A binder for this site on a PadR family transcriptional regulator, from unclassified Candidatus Bathyarchaeota, faces a mixed chemical problem. Aromatic and aliphatic side chains on strands and loops offer surface to bury, but acidic and basic residues lie among them. Covering the greasy patches must not leave those charges stripped of water and without partners.

Target sequence, possibly a single domain: MLSDDCDIGDDLRRRLYRAFLDVFLLRLIDEEPRWGYRLMEILRDRYGLRVGPPVLYPLLSSLERRGMVEGFDVHVGGRRRKVYQLTSRGRAYMRRFREVVREALDL

Starting nanobody: DVQLVESGGGLVQPGGSLRLSCAASESTFSRHIVAWYRQGPGEQRELVAVILNESDTDYADSVKGRFTISRDNAKNMVYLLMSNLRPEDTAVYYCNRFKRTPWGQGTQVTVSS

Co-folded model of the target and the binder:
Amino acid sequence: MLSDDCDIGDDLRRRLYRAFLDVFLLRLIDEEPRWGYRLMEILRDRYGLRVGPPVLYPLLSSLERRGMVEGFDVHVGGRRRKVYQLTSRGRAYMRRFREVVREALDL
Amino acid sequence: DVQLVESGGGLVQPGGSLRLSCAASESTFSRHIVAWYRQGPGEQRELVAVILNESDTDYADSVKGRFTISRDNAKNMVYLLMSNLRPEDTAVYYCNRFKRTPWGQGTQVTVSS
Repeated sequence: MLSDDCDIGDDLRRRLYRAFLDVFLLRLIDEEPRWGYRLMEILRDRYGLRVGPPVLYPLLSSLERRGMVEGFDVHVGGRRRKVYQLTSRGRAYMRRFREVVREALDL
Repeated sequence: DVQLVESGGGLVQPGGSLRLSCAASESTFSRHIVAWYRQGPGEQRELVAVILNESDTDYADSVKGRFTISRDNAKNMVYLLMSNLRPEDTAVYYCNRFKRTPWGQGTQVTVSS
């Protein structure tokens, strides 16, 4: 991939993910249940986004308060972790987001 | 909305093995934390094993090293392989999404000489 086309696509992707980070966290949790540190790893490795605990954890807490995810204390990988699972409300919110984007882009 | 069907229980001698199966009607079973529970005579239902994905599992101390939880997402199946069974493992075993209702009928495991 030449630098100009790659740079433009990466810039647009990063801007999209930062603007709708909460929705993209829901998408990652919808793939399978995940904990915060794992989410930070995926954001870095898959999307090139460096999102640290001061941004991530308040956002996860907000999603939980809004009923979009549920957190469970589970011992996994030799450690006690708060693992998030998507709720029916979270899945409905993601479906609505996709509809809104499709409408906005006339797709 | 999700129906879970437990199977594979039976009568087994101490030291024996059984594999329990949990079949789900929902095609996206991989999106859920799934757990096995058991309820012995006169006891409360207790958590036995939890699976997040194929590599991320946890177990009650009483079954660690003897029981293995696994899943086959292509078949929407979760399994509990029970080895070196003891009389105290006698219980009705249930599978469910972690901390969810309703419960299925369960499958009886009886370990006796």

All structures and changes in binding described here come from computational prediction, with no laboratory measurement. Numbering is sequential along each chain, and residues belong to the binder unless marked as the target's. Each variant is made from, and compared with, the best design so far, called the incumbent.

## Variant 1

How does V50Q/L52F/F98M compare with the starting design?

Result: It is predicted to weaken binding greatly. In CDR2, V50 grazes target V74 and L52 rests against target W35, V76 and V83, while F98 in CDR3 covers target F72 and V74. The variant yields no reliable pose, so its contacts are unknown. Added polarity and bulk may suit this nonpolar patch poorly.

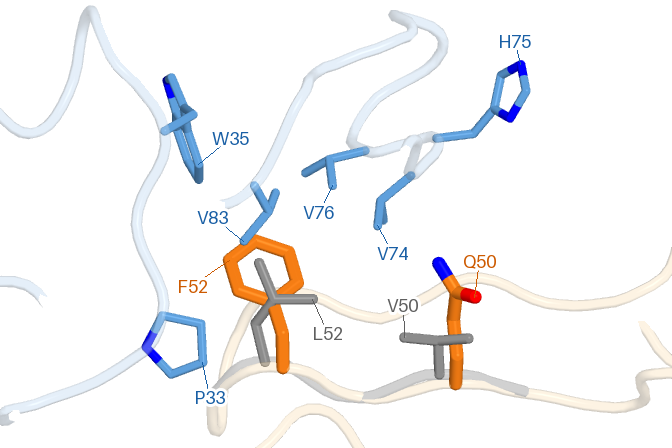
L52F and V50Q near target W35, V74 and V76, with old side chains gray, new ones orange and target residues blue. Each close-up shows one of several predicted models, with close polar atoms joined by dashes; a bond that most other predictions lack is treated as absent in the text.

## Variant 2

What does H32D/I33Y/D58Y do?

Result: The calculation strongly disfavors it. In CDR1, H32 makes only glancing contacts, but I33 nestles against target P33, F72 and V83. D58 in CDR2 hydrogen-bonds to target H75. No convincing complex emerges, perhaps because tyrosine is too large for position 33.

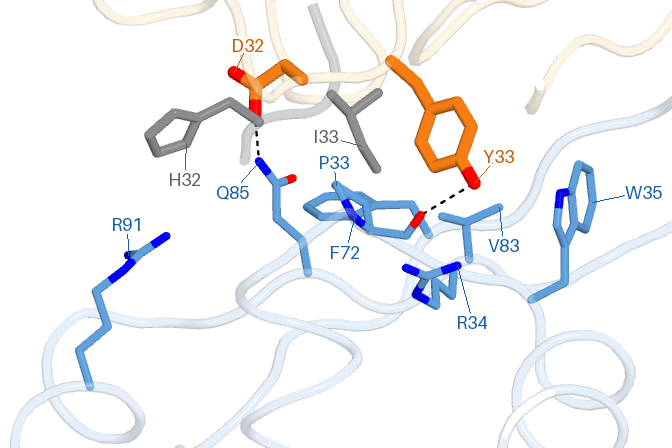
I33Y and H32D near target P33, F72 and Q85.

## Variant 3

How does I33E/V50P/N53D fare?

Result: It underperforms in silico, with no dependable pose. Glutamate brings charge to the nonpolar surroundings of I33, and proline may distort the strand at 50. N53 hydrogen-bonds to target E32, which could repel an aspartate.

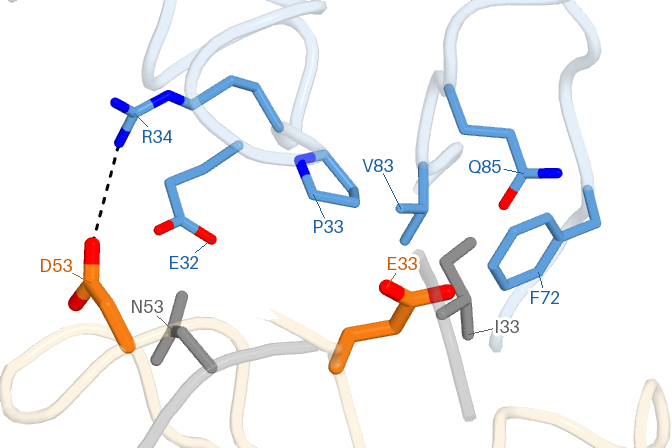
I33E and N53D near target E32, P33 and F72.

## Variant 4

What follows from I33L/N53G/D56T?

Result: It is predicted to diminish binding. Glycine removes the amide that meets target E32, and threonine alters a CDR2 side chain lying against target W35 and V76. Leucine keeps position 33 bulky. With the pose uncertain, no single cause stands out.

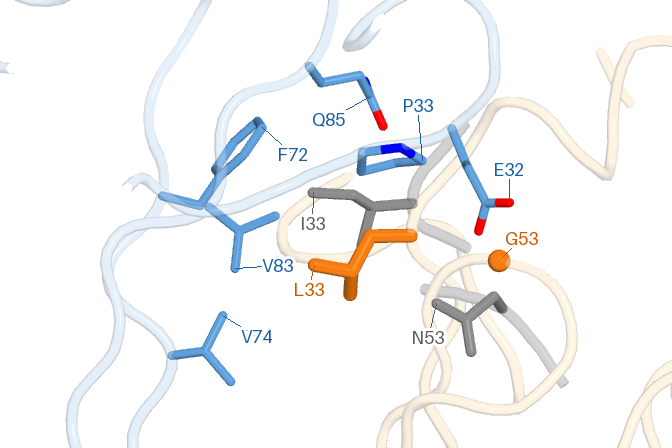
I33L and N53G near target E32, F72 and V83.

## Variant 5

What happens when N53D is paired with D58E?

Result: The pair is disfavored by the calculation, and its placement is unresolved. Aspartate again cannot donate a hydrogen bond to target E32, while the longer glutamate may miss the bond D58 makes with target H75.

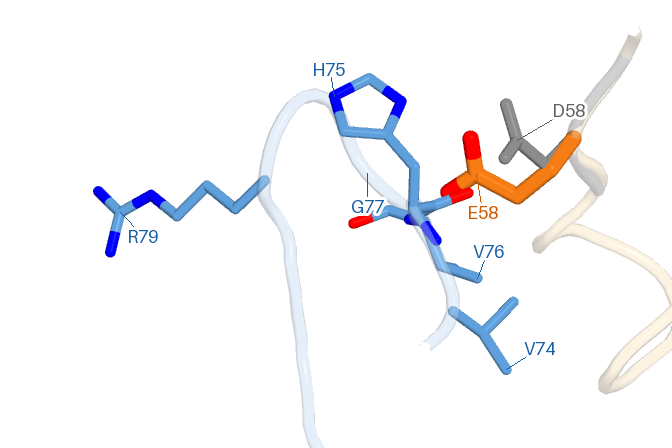
D58E laid onto the earlier design's pose, near target H75, V76 and R79.

## Variant 6

How does H32I/D58H/K99G compare?

Result: Binding is predicted to weaken. H32 has little contact to lose, but D58H changes the partner of target H75, and K99G deletes a CDR3 side chain resting on target F72. Either could matter, though no trustworthy pose is available to tell.

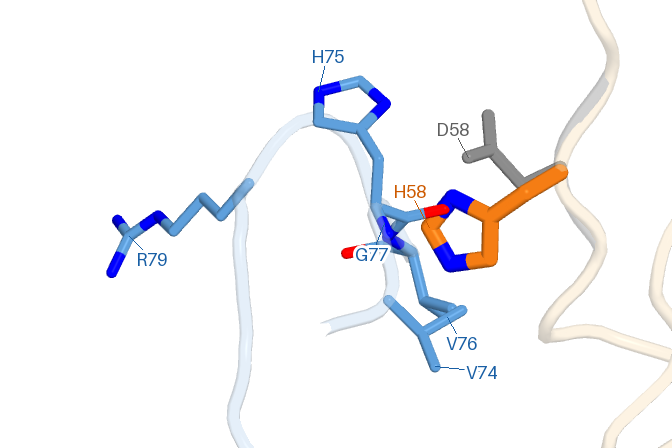
D58H laid onto the earlier design's pose, near target V74, H75 and R79.

## Variant 7

What is the effect of D58N/R100W?

Result: This variant underperforms in silico and finds no clear pose. Asparagine keeps the shape of D58 but drops its charge beside target H75. Tryptophan cannot reproduce the salt bridge from R100 in CDR3 to target E70, a plausible cost.

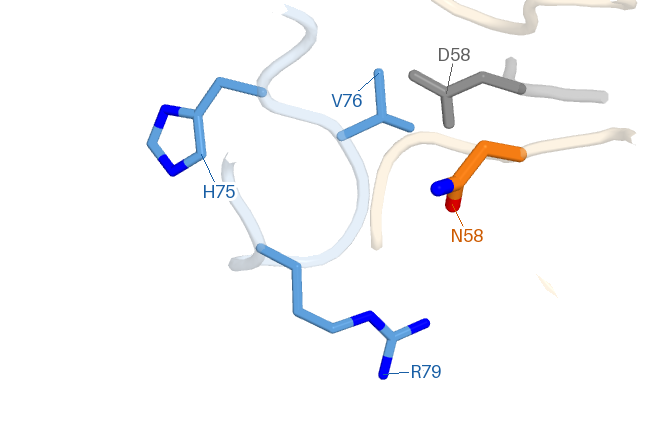
D58N near target H75, V76 and R79.

## Variant 8

How does the calculation treat H32W/N53L/D56Y?

Result: It disfavors the combination. Leucine gives up the hydrogen bond to target E32, and large rings replace both the lightly engaged H32 and D56, which adjoins target W35. Crowding is possible, but the pose is too uncertain to show it.

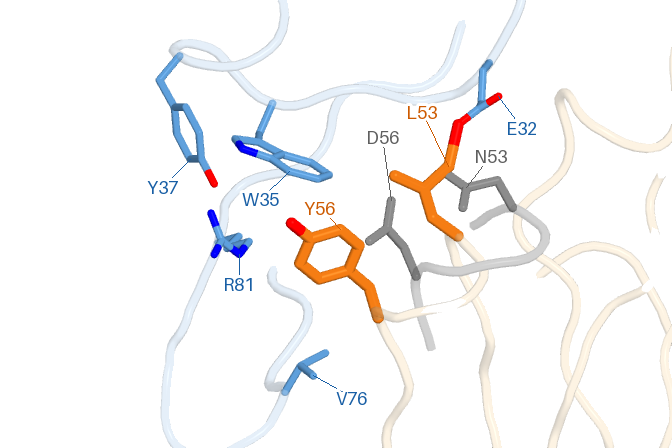
D56Y and N53L near target E32, W35 and V76.

## Variant 9

What comes of L52F/D56R/D58T?

Result: It is predicted to diminish binding sharply, and no credible pose forms. Phenylalanine may again overfill the space by target W35 and V83, while CDR2 loses acidic groups near a basic stretch of the target. The starting design remains the incumbent.

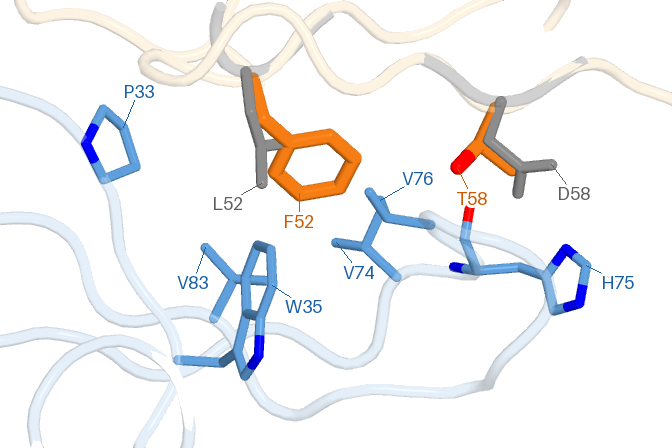
L52F and D58T laid onto the earlier design's pose, near target W35, H75 and V76.

## Variant 10

How does S30R/I33A, in CDR1, perform?

Result: It outperforms the incumbent in silico, and both replacements are carried forward. R30, like the serine, only brushes the target. A33 gives up the isoleucine's packing but keeps the backbone hydrogen bond to target Q85.

The nanobody also shifts. Framework L47 reaches target V76, L52 trades target V76 for target P33 and R34, and D58 leaves target H75. A smaller residue at 33 may permit this reseating, although neither replacement is tested alone.

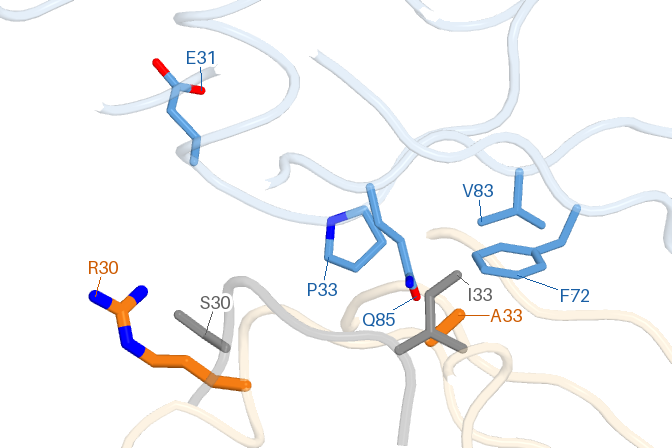
I33A and S30R near target E31, P33 and Q85.

## Variant 11

What does L52E/N53R do to this incumbent?

Result: It is predicted to weaken binding severely, leaving no reliable pose. L52 lies against target P33, R34, W35 and V83, where burying a carboxylate is probably costly. N53 contacts target E32 and hydrogen-bonds to the backbone of target P33, a fit that arginine may be too long to preserve.

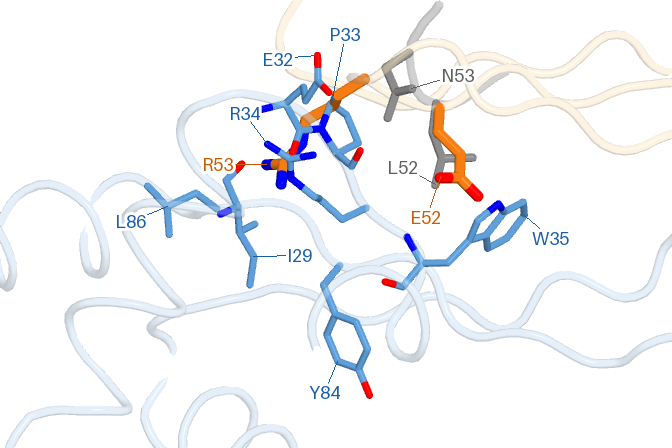
L52E and N53R laid onto the earlier design's pose, near target E32, P33 and W35.

## Variant 12

How does T28D/Y59F/K99R fare?

Result: It is predicted to boost binding and becomes the incumbent. T28 in CDR1 has no lasting contact, whereas D28 forms a salt bridge with target R91. R99 settles on target F72, which the lysine only skims in this pose, perhaps because a flat guanidinium suits an aromatic ring. F59 in CDR2 retains the tyrosine's backbone hydrogen bond with target G77. The new contacts may share the credit.

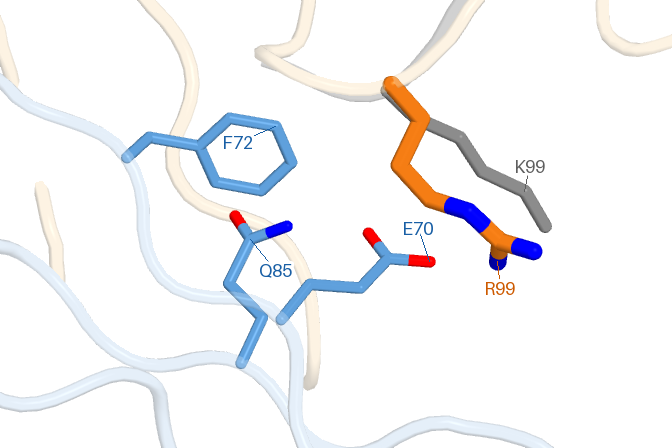
K99R near target E70, F72 and Q85.

## Variant 13

What is the outcome of R31P/A33S/R99E?

Result: The calculation heavily disfavors it. Proline in CDR1 forfeits the salt bridge from R31 to target D30, and E99 leaves target F72. The link from D28 to target R91 and the bond from N53 to target P33 also disappear. S33 adds a hydrogen bond to target Q85, apparently too little to compensate.

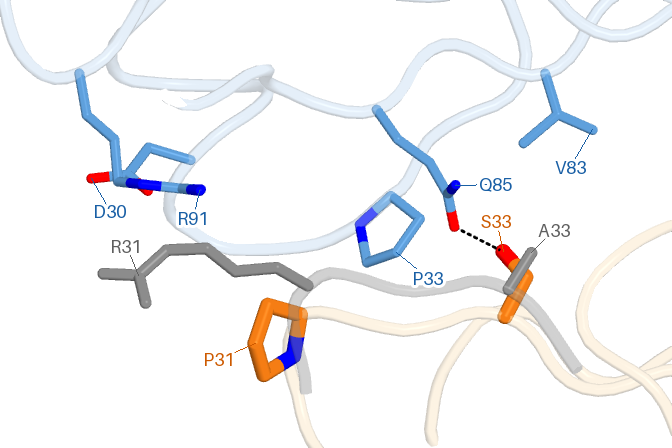
R31P and A33S near target D30, Q85 and R91.

## Variant 14

How does L52P/S55R, in CDR2, compare?

Result: Predicted binding is essentially unchanged, so the incumbent stays. P52 keeps contact with target P33, W35 and V83 but loses target R34. Neither serine nor arginine at 55 finds a steady partner, while D56 gains packing against target R38. A compact nonpolar residue seems tolerable at 52.

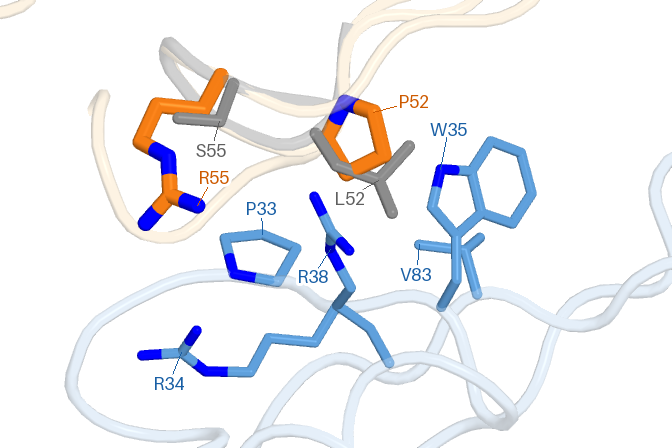
L52P and S55R near target R34, W35 and R38.

## Variant 15

What happens when L52P comes with D56E?

Result: It underperforms in silico by a wide margin. P52 again loses target R34. E56 preserves the aspartate's contact with target W35 and salt bridge to target R38, and D58 gains contact with target W35, but D28 loses its bridge to target R91. Comparison with variant 14 casts suspicion on D56E, though the local contacts do not explain so large a drop.

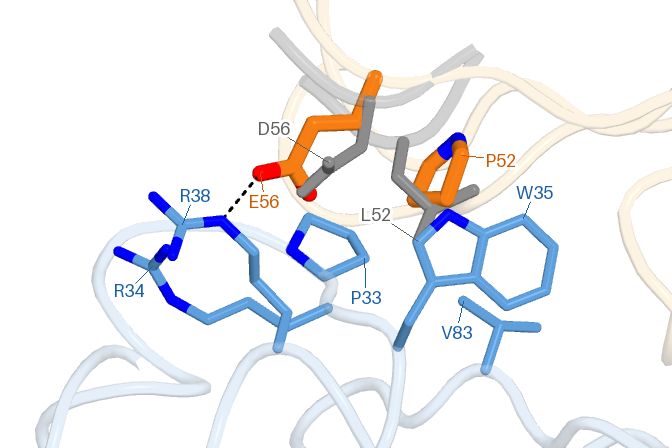
L52P and D56E near target P33, W35 and R38.

## Variant 16

What does T57S/D58V change?

Result: The calculation is about neutral, and the pair is not kept. Position 57 stays out of contact. V58 holds on to target V76 and exchanges a salt bridge with target R81 for packing on target W35. V50 gains target V74, while F59 loses its backbone bond to target G77. Nonpolar gains may offset polar losses.

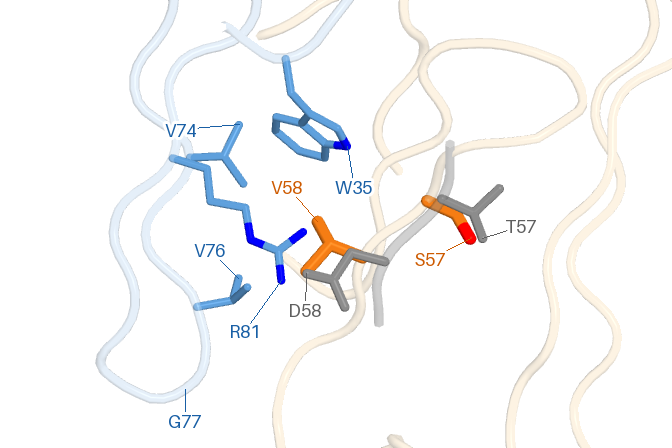
D58V and T57S near target W35, V76 and R81.

## Variant 17

How does L52V/S55R/F98L perform?

Result: It is predicted to strengthen binding, and all three replacements enter the incumbent. V52 keeps the leucine's partners with less bulk. L98 adds target V83 to the phenylalanine's contacts with target F72 and V74, while R31 stops packing against target R91.

Unlike the unengaged serine, R55 forms a salt bridge with target E32, despite the like charge of target R34 nearby. It makes no such bridge in variant 14, so its value probably depends on the accompanying replacements.

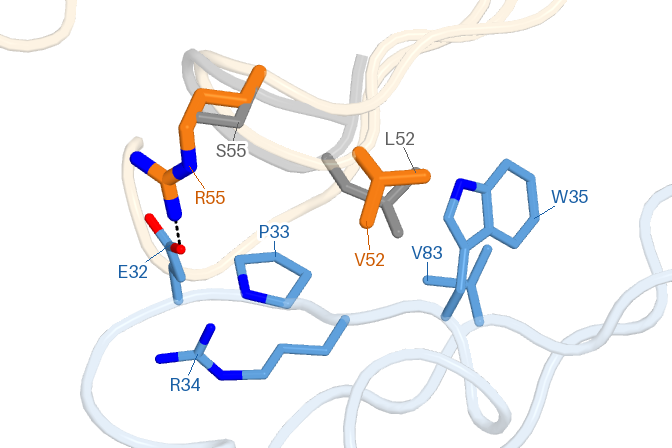
L52V and S55R near target E32, R34 and W35.

## Variant 18

What follows from D56E/F59Y?

Result: It is predicted to diminish binding. E56 matches the aspartate's packing on target W35 and R38, salt bridge included. Y59 makes a backbone hydrogen bond with target G77, which F59 now only grazes. These contacts do not account for the loss, though glutamate's extra flexibility could carry a cost.

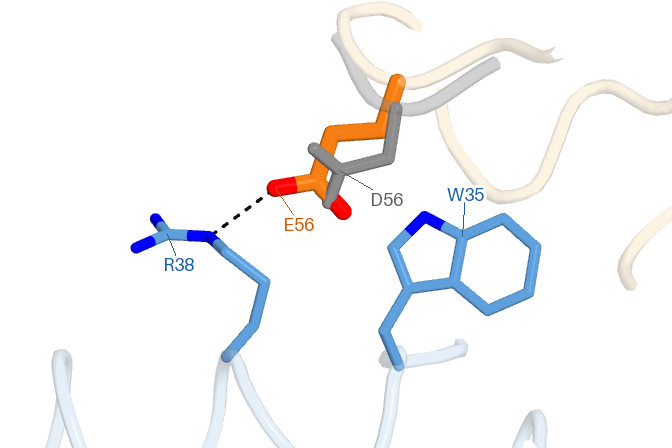
D56E near target W35 and R38.

## Variant 19

How does V52P/D56E/F59Y fare?

Result: It underperforms the incumbent in silico. P52 loses target R34, E56 and Y59 behave as in variant 18, and D58 gains target W35. Every variant containing D56E is disfavored, which suggests that the shorter acid fits better, although that replacement is never isolated.

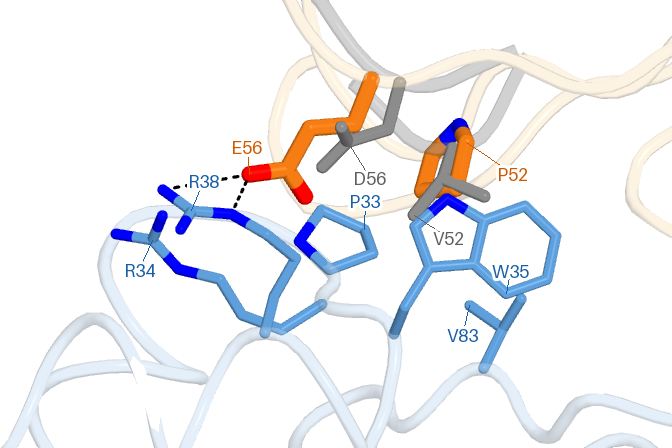
V52P and D56E near target R34, W35 and R38.

## The overall best

Variant 17 is the best design, carrying T28D/S30R/I33A/L52V/S55R/Y59F/F98L/K99R. It far outperforms the starting nanobody in silico, and its predicted interface is moderately confident.

Final sequence: DVQLVESGGGLVQPGGSLRLSCAASESDFRRHAVAWYRQGPGEQRELVAVIVNERDTDFADSVKGRFTISRDNAKNMVYLLMSNLRPEDTAVYYCNRLRRTPWGQGTQVTVSS

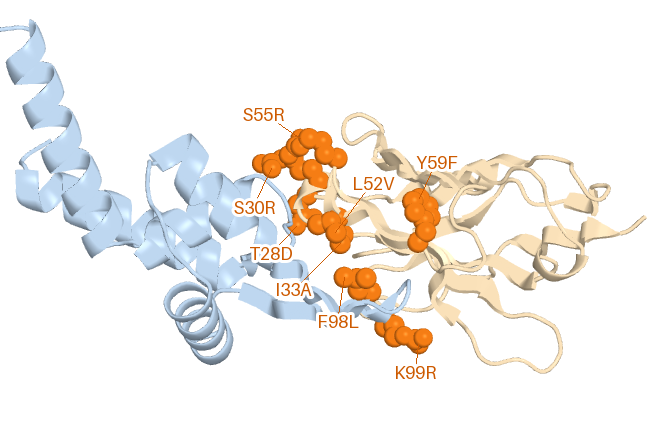
The final complex, with the target pale blue, the binder pale orange and side chains that differ from the start shown as orange spheres.

## What this target wants

The predictions favor modest nonpolar side chains at the center. V52 meets target P33, R34, W35 and V83, L98 covers target F72, V74 and V83, and L47 and V50 touch target V76 and W35, respectively. Alanine at 33 is enough to keep the backbone hydrogen bond to target Q85.

Around this core, they favor matched polar groups. R30 hydrogen-bonds to the backbone of target D30 and E31, R31 pairs with target D30, and R55 pairs with target E32. The amide of N53 suits the target's E32–P33 loop. D56 bridges to target R38 and D58 to target R79 and R81, although valine at 58 appears tolerable. D28 and R99 arrive in a favored variant, but their contacts are not evident in the final model, where R100 lies against target F72.

The predictions argue against aromatic bulk or negative charge at 33 and 52, replacing N53 or D56, and removing the positive charges at 31 and 99. Because replacements always come in groups, these preferences remain inferences.